# Shaping a minibinder for a YtkA-like domain

The starting design is a helical minibinder of 73 residues, modelled with its first and third helices resting against strands and loops of the target, a YtkA-like domain-containing protein from Gammaproteobacteria.

Target sequence: MRRSSLLLPMLLLAPGCSGPEAPVHTLPEAQDCDAARDVCEVSGEGLRVRLHLGPGVKPMRPFPVRVEVADAEQVVIRFEMPGMDMGRNLYRLKPAGAGRWEGRAVLPVCLSGRSDWVAEAEILTRRGRYVARFPFRLQP

Starting design: GEEELVEIFQEAVELLIPLYEDASPDALAEARLVLRIAERIVEENPEYSKALKPRLEWLRKLVEEIEEKVRRQ

The predicted pose of the binder on its target:
């Protein structure tokens, strides 16, 4: 007969060892630049992010989105109109080599007549997550 | 929940973009299938109609743009 008497003391436990989420670093917002007309750049925290939208930035029609940023693992763009719920409007971009990230987006018309939008680039790197905001006008 | 369903509708918008660019009869058929699936989701989740119906209408408008582009070819 084999003995197998020892119970392993196991235990525990563990509730919740959820550590804090990694911080999100908000870069300065792009100033005096419309990302639907020109390449706009935001820099801070050792990161440089460039955005260009278009050509053909119009409601209801797909348009290109390009982001340039070094050492990113993921780039997501969210489009919003400040103070309005325009839907989710979130697009994951694909790497295109040499720090380039590309995709296409389509946005709704705003029934209030406003055309002021912000593209918010969310960039995941090994050093953390960064947010860069780029104002633009959505041409009717 | 509501947030997951809203995310599914945004994914549907993303699926329609390459179909709009392709604008073939097959792309239109696929776009119409995406719309029918979205319609079923709204029907099966009436408690979220207020959030989902405007997004369904957005998808319908995108499919109409695809139909029009196909017709012009």
């Amino acid at each position: 007969m084999r003995r197998s008497s020892l119970l392993l003391p196991m235990l525990l436990l563990a509730p919740g060892c959820s550590g804090p989420e990694a911080p999100v670093h908000t870069l300065p917002e792009a100033q005096d630049c419309d990302a639907a007309r020109d390449v706009c750049e935001v820099s801070g925290e050792g990161l440089r992010v460039r955005l260009h939208l278009g050509p053909g930035v119009k409601p209801m029609r797909p348009f290109p989105v390009r982001v340039e940023v070094a050492d990113a693992e993921q780039v997501v763009i969210r489009f919003e109109m400040p103070g309005m719920d325009m839907g989710r409007n979130l697009y994951r971009l694909k790497p295109a080599g040499a720090g380039r990230w590309e995709g296409r987006a389509v946005l709704p018309v705003c029934l209030s007549g406003r055309s002021d939008w912000v593209a918010e680039a969310e960039i995941l790197t090994r050093r953390g997550r960064y947010v860069a905001r780029f104002p633009f006008r959505l041409q009717p | 929940g509501e947030e997951e369903l809203v995310e599914i509708f945004q994914e549907a918008v993303e699926l329609l973009i390459p179909l709009y660019e392709d604008a073939s009869p097959d792309a239109l058929a696929e776009a119409r299938l995406v719309l029918r699936i979205a319609e079923r989701i709204v029907e099966e989740n009436p408690e979220y109609s207020k959030a989902l119906k405007p997004r369904l209408e957005w998808l319908r408008k995108l499919v109409e743009e695809i139909e029009e582009k196909v017709r012009r070819q």

Helix 1 runs past the target's Arg88, Tyr91, Arg104 and Pro62, while helix 3 lies against the target's Met60 and Val106 to Pro108. All structures, and all verdicts on whether binding improves, weakens or holds, are computed rather than measured. Each round makes replacements in the baseline, the best design so far.

## Round 1

Q: The binder's Glu14, in helix 1, packs against the target's Tyr91. What does Glu14→Leu do?

A: The variant ranks worse, and no reliable pose emerges. Simply offering the ring a hydrophobic neighbor is apparently not enough.

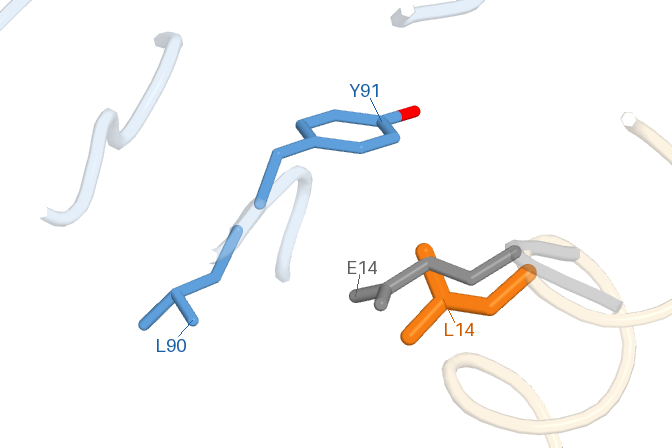
Glu14→Leu beside target Leu90 and Tyr91, with the old side chain gray, the new one orange and target residues blue. The close-ups each come from a single predicted structure, whose polar contacts are dashed; the text follows the consensus of the predictions, so the two can differ.

## Round 2

Q: Gln10, in binder helix 1, lies against target Arg88 and Asn89 and hydrogen-bonds to the backbone of Asn89 and Leu90. How does Gln10→Ser fare?

A: Predicted affinity falls sharply, and the binder's placement becomes uncertain. Serine is polar, but probably too short to reach that backbone.

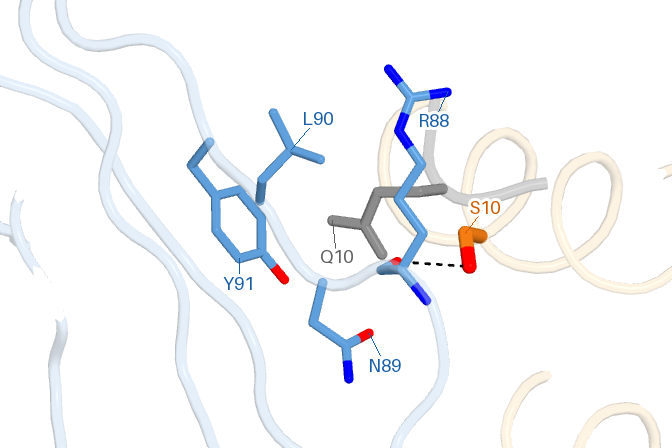
Gln10→Ser near target Arg88, Asn89 and Leu90.

## Round 3

Q: Ile17, in binder helix 1, nestles among target Pro62, Arg104, Ala105 and Val106. Does Ile17→Leu matter?

A: It is predicted to be very damaging, leaving no dependable pose. Leucine is the same size but branches farther from the backbone, so this site seems sensitive to shape.

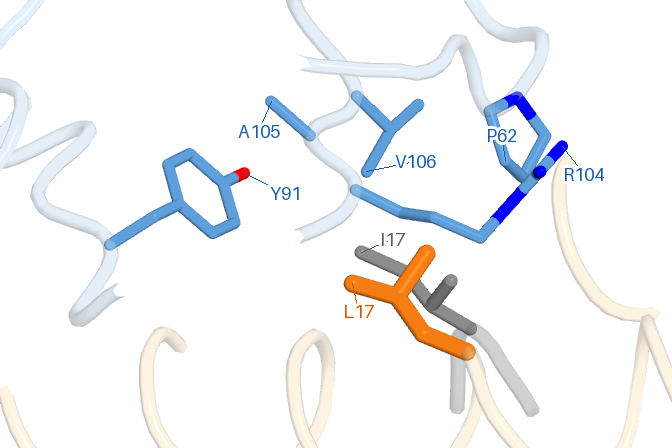
Ile17→Leu among target Pro62, Arg104, Ala105 and Val106.

## Round 4

Q: Binder Gln10 bonds to the target's backbone, and binder Arg72, in helix 3, sits near the like-charged target Arg61. What follows from Gln10→Lys with Arg72→Gln?

A: The pair ranks far worse, without a convincing pose. Lysine cannot accept a hydrogen bond and brings positive charge near target Arg88, which may outweigh any repulsion relieved, but the two effects cannot be separated.

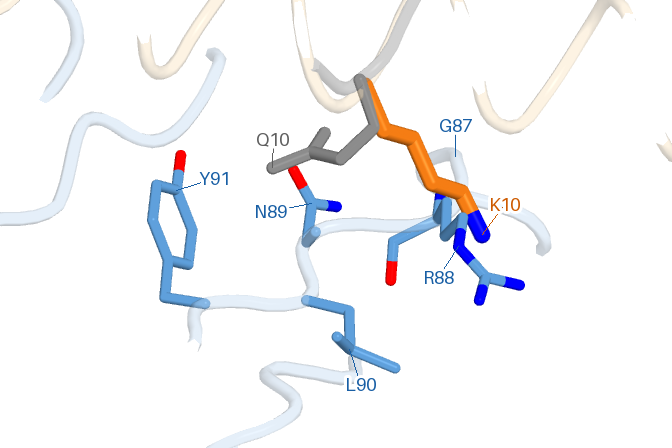
Gln10→Lys, laid onto the baseline pose, near target Arg88, Asn89 and Leu90.

## Round 5

Q: Binder Glu14 touches target Tyr91, and binder Lys61, in helix 3, touches target Met60. What about Glu14→Ile with Lys61→Arg?

A: The predicted effect is positive, and both replacements enter the baseline. Each keeps its partner, while binder Gln10 loses its bond to the backbone of target Asn89. Isoleucine might fit Tyr91 better than leucine does, or the arginine might be responsible; the contacts do not settle it.

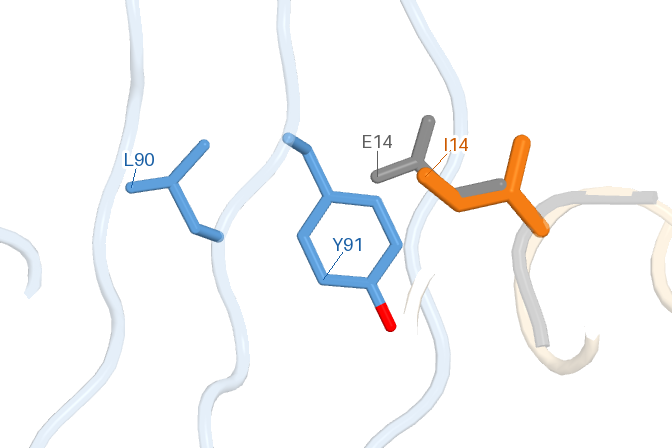
Glu14→Ile beside target Leu90 and Tyr91.

## Round 6

Q: In this baseline, binder Glu65 in helix 3 leans on target Met60 and forms a salt bridge with target Arg61. What comes of Glu65→Trp?

A: It is expected to hurt badly, and the complex is no longer modelled with confidence. Tryptophan gives up the charge pairing and may be too bulky here.

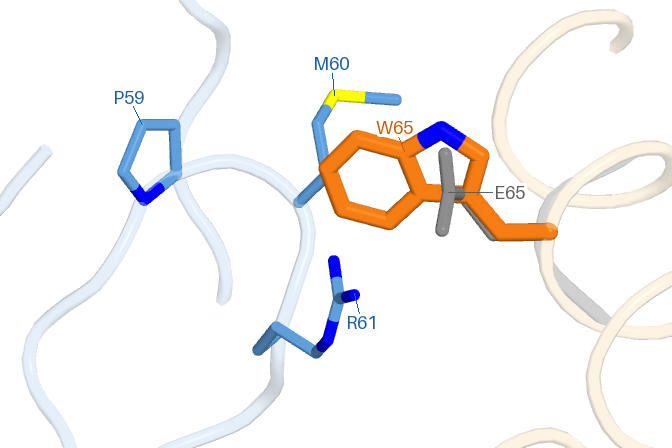
Glu65→Trp, laid onto the baseline pose, near target Met60 and Arg61.

## Round 7

Q: Arg55, in binder helix 3, now only grazes target Asp85, Gly87 and Arg88. How does Arg55→Lys compare?

A: Predicted affinity falls. Lysine brushes Gly87 alone, suggesting that arginine's longer reach toward Asp85 is useful, though such light contacts are thin evidence.

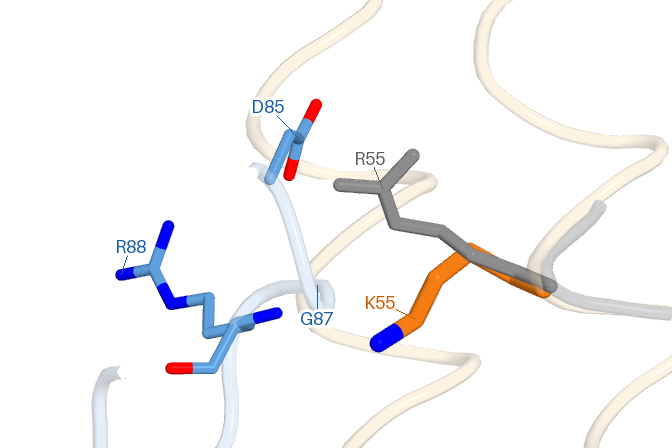
Arg55→Lys near target Asp85, Gly87 and Arg88.

## Round 8

Q: Binder Gln10 still lies against target Arg88 and Asn89 and bonds to the backbone of Leu90. What does Gln10→Ile bring?

A: The predicted effect is strongly negative, with no trustworthy pose. A hydrocarbon side chain likely leaves that backbone without its polar partner.

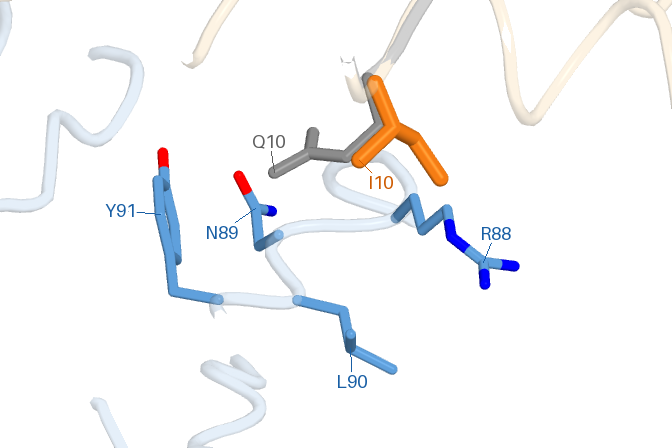
Gln10→Ile, laid onto the baseline pose, near target Arg88, Asn89 and Leu90.

## Round 9

Q: Glu21, in binder helix 1, forms a salt bridge with target Arg104. What happens with Glu21→Ala?

A: The design ranks far worse and has no well-defined placement. Alanine has neither charge nor reach, so the bridge probably helps anchor this end of the helix.

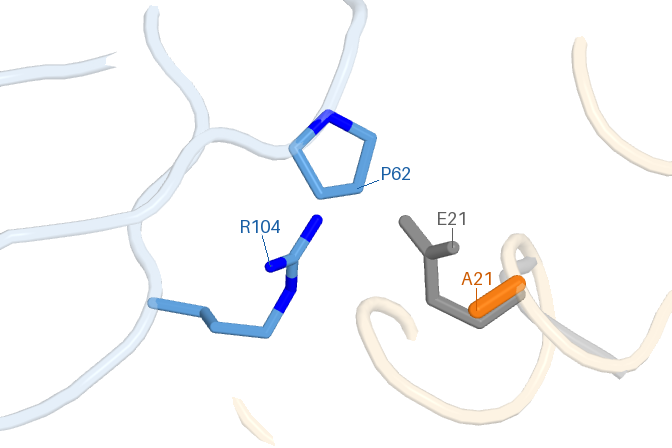
Glu21→Ala, laid onto the baseline pose, near target Pro62 and Arg104.

## Round 10

Q: The amide of binder Gln10 meets the backbone of target Leu90. How does Gln10→Glu turn out?

A: Predicted affinity drops steeply, and the pose is uncertain. Glutamate has nearly the same shape but cannot donate a hydrogen bond, so the amide itself seems to matter.

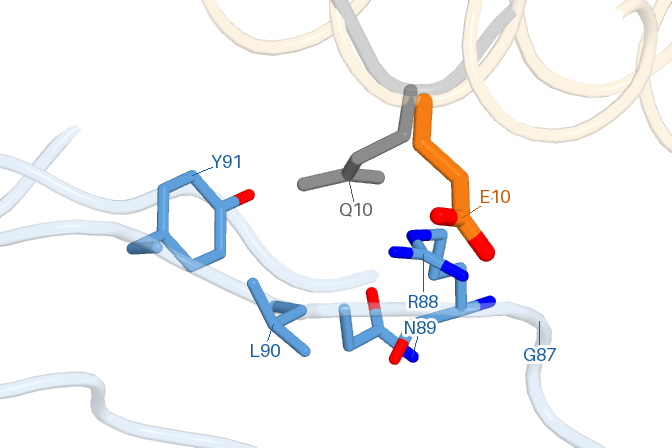
Gln10→Glu, laid onto the baseline pose, near target Arg88, Asn89 and Leu90.

## Round 11

Q: Tyr20, in binder helix 1, rests on target Arg61 and Pro62. What is the effect of Tyr20→Phe?

A: It is predicted to be advantageous and joins the baseline. The ring keeps both partners. Perhaps the hydroxyl was partly buried without a good hydrogen bond to repay the cost.

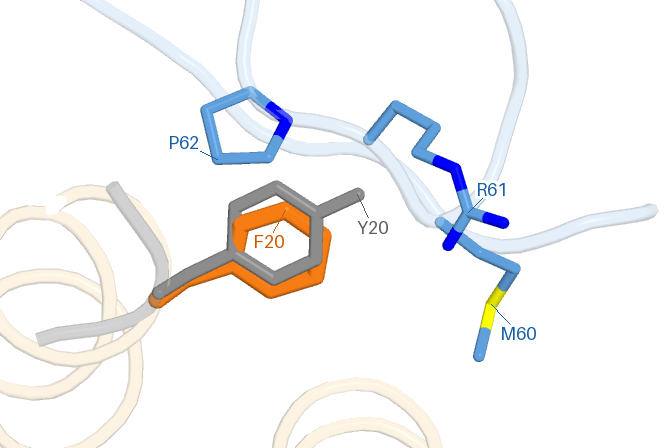
Tyr20→Phe beside target Met60, Arg61 and Pro62.

## Round 12

Q: Binder Gln10 retains its packing on target Arg88 and Asn89 and its bond to Leu90. What about Gln10→Trp?

A: This ranks far worse, with no credible pose. The rigid indole presumably cannot reproduce the amide's bonding geometry.

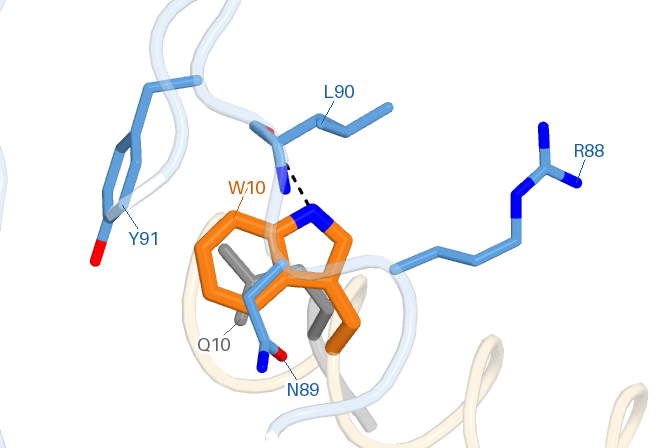
Gln10→Trp near target Arg88, Asn89 and Leu90.

## Round 13

Q: Trp58, in binder helix 3, covers target Met60, Val106, Leu107 and Pro108. Where does Trp58→Phe lead?

A: Predicted affinity rises substantially, and the replacement is carried forward. Phenylalanine touches the same residues, so the contacts alone do not explain the gain. The smaller ring may settle more comfortably into this hydrophobic patch.

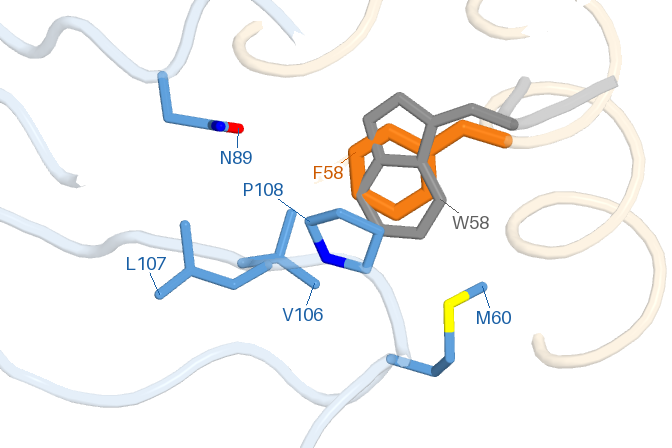
Trp58→Phe against target Met60, Val106, Leu107 and Pro108.

## Round 14

Q: In binder helix 3, Arg61 now just brushes target Met60, Val109 and Leu111, while Leu62 packs on Met60 and Val106. How do Arg61→His and Leu62→Phe fare together?

A: The predicted effect is negative. Binder His61 and Glu65 now press on target Met60, while binder Phe62 keeps Val106 but trades Met60 for the target's Pro62. The rearranged packing may be less snug, though neither replacement can be singled out.

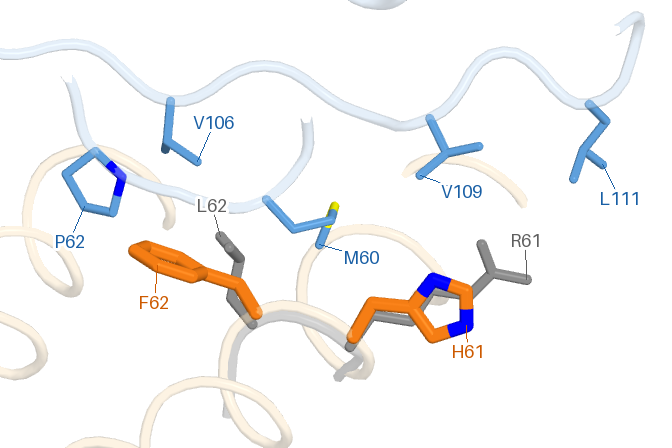
Arg61→His and Leu62→Phe near target Met60, Pro62 and Val106.

## Round 15

Q: Binder Leu62 spans target Met60 and Val106. What does Leu62→Ile do alone?

A: It is expected to hurt. Isoleucine touches only Val106, and binder Glu65 gains contact with Met60. As in round 14, position 62 loses Met60, suggesting that leucine's shape suits it to reaching both partners.

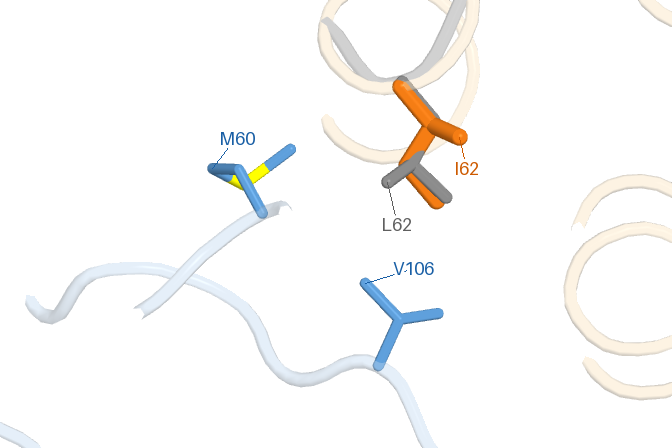
Leu62→Ile near target Met60 and Val106, with the old binder laid onto the new pose.

## Round 16

Q: Binder Ile17 still sits among target Pro62, Arg104, Ala105 and Val106. What results from Ile17→Ala?

A: The variant ranks far worse. The binder adopts a different pose, in which alanine touches only Pro62. Taken with round 3, this suggests that both isoleucine's bulk and its branching count.

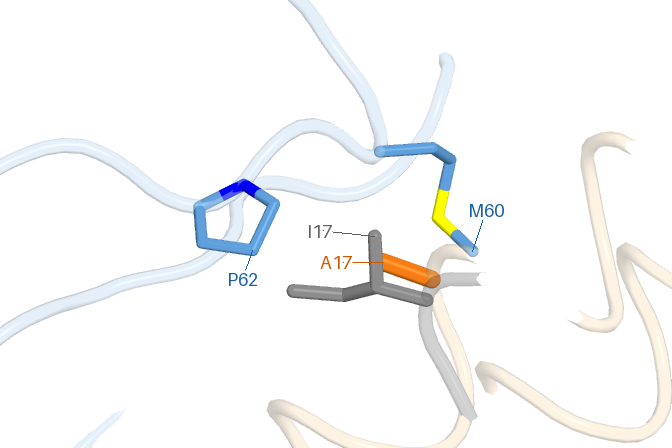
Ile17→Ala near target Met60 and Pro62, with the old binder laid onto the new pose.

## Round 17

Q: Binder Phe58 covers target Met60 and Val106 to Pro108, and binder Glu65 pairs with target Arg61. What about Phe58→Leu with Glu65→Trp?

A: The combination is predicted to be severely damaging and yields no reliable pose. Glu65→Trp alone fares very poorly in round 6 and could account for this, so leucine's own effect is unknown.

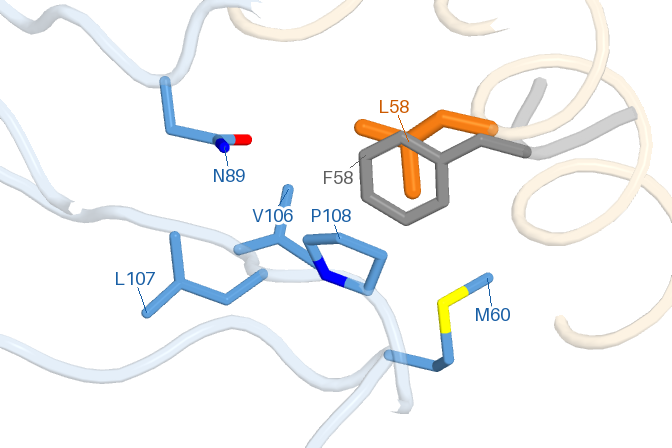
Phe58→Leu against target Met60, Val106, Leu107 and Pro108.

## The resulting design

The overall best is the baseline from round 13, carrying Glu14→Ile, Tyr20→Phe, Trp58→Phe and Lys61→Arg. It ranks far better than the start, and its interface is predicted with confidence.

Final design: GEEELVEIFQEAVILLIPLFEDASPDALAEARLVLRIAERIVEENPEYSKALKPRLEFLRRLVEEIEEKVRRQ

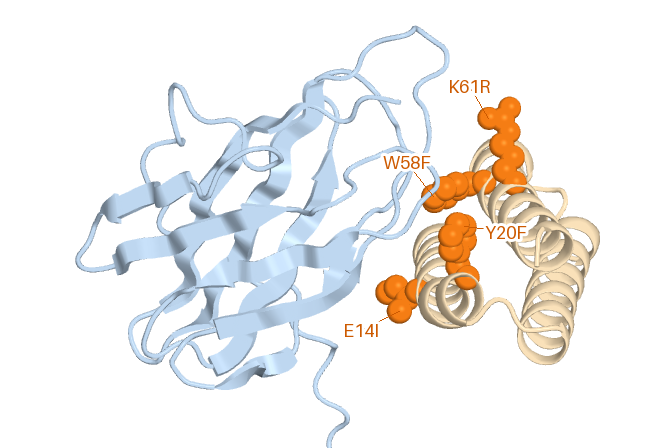
The final complex, with the target pale blue, the binder pale orange and the replaced side chains as orange spheres.

## What this target wants

The predictions favor a closely fitted hydrophobic center. On the binder, that means isoleucine at 17 against target Pro62 and Arg104 to Val106, phenylalanine at 58 over Met60 and Val106 to Pro108, and leucine at 62 between Met60 and Val106. Phenylalanine at 20 is preferred to tyrosine beside target Arg61 and Pro62. Binder Ile14 and Arg61 are supported only as a pair.

Around this center, the predictions favor glutamine at binder position 10 for the target's Leu90 backbone, glutamates at 21 and 65 for target Arg104 and Arg61, and arginine at 55 for target Asp85. Binder Glu7 and Glu11 also pair with target Arg88 and Arg92 in the final model, but are untested.

The predictions argue against replacing binder Gln10, shrinking Ile17 or giving up the salt bridges at 21 and 65. Even exchanging leucine and isoleucine at 17 or 62 is expected to hurt.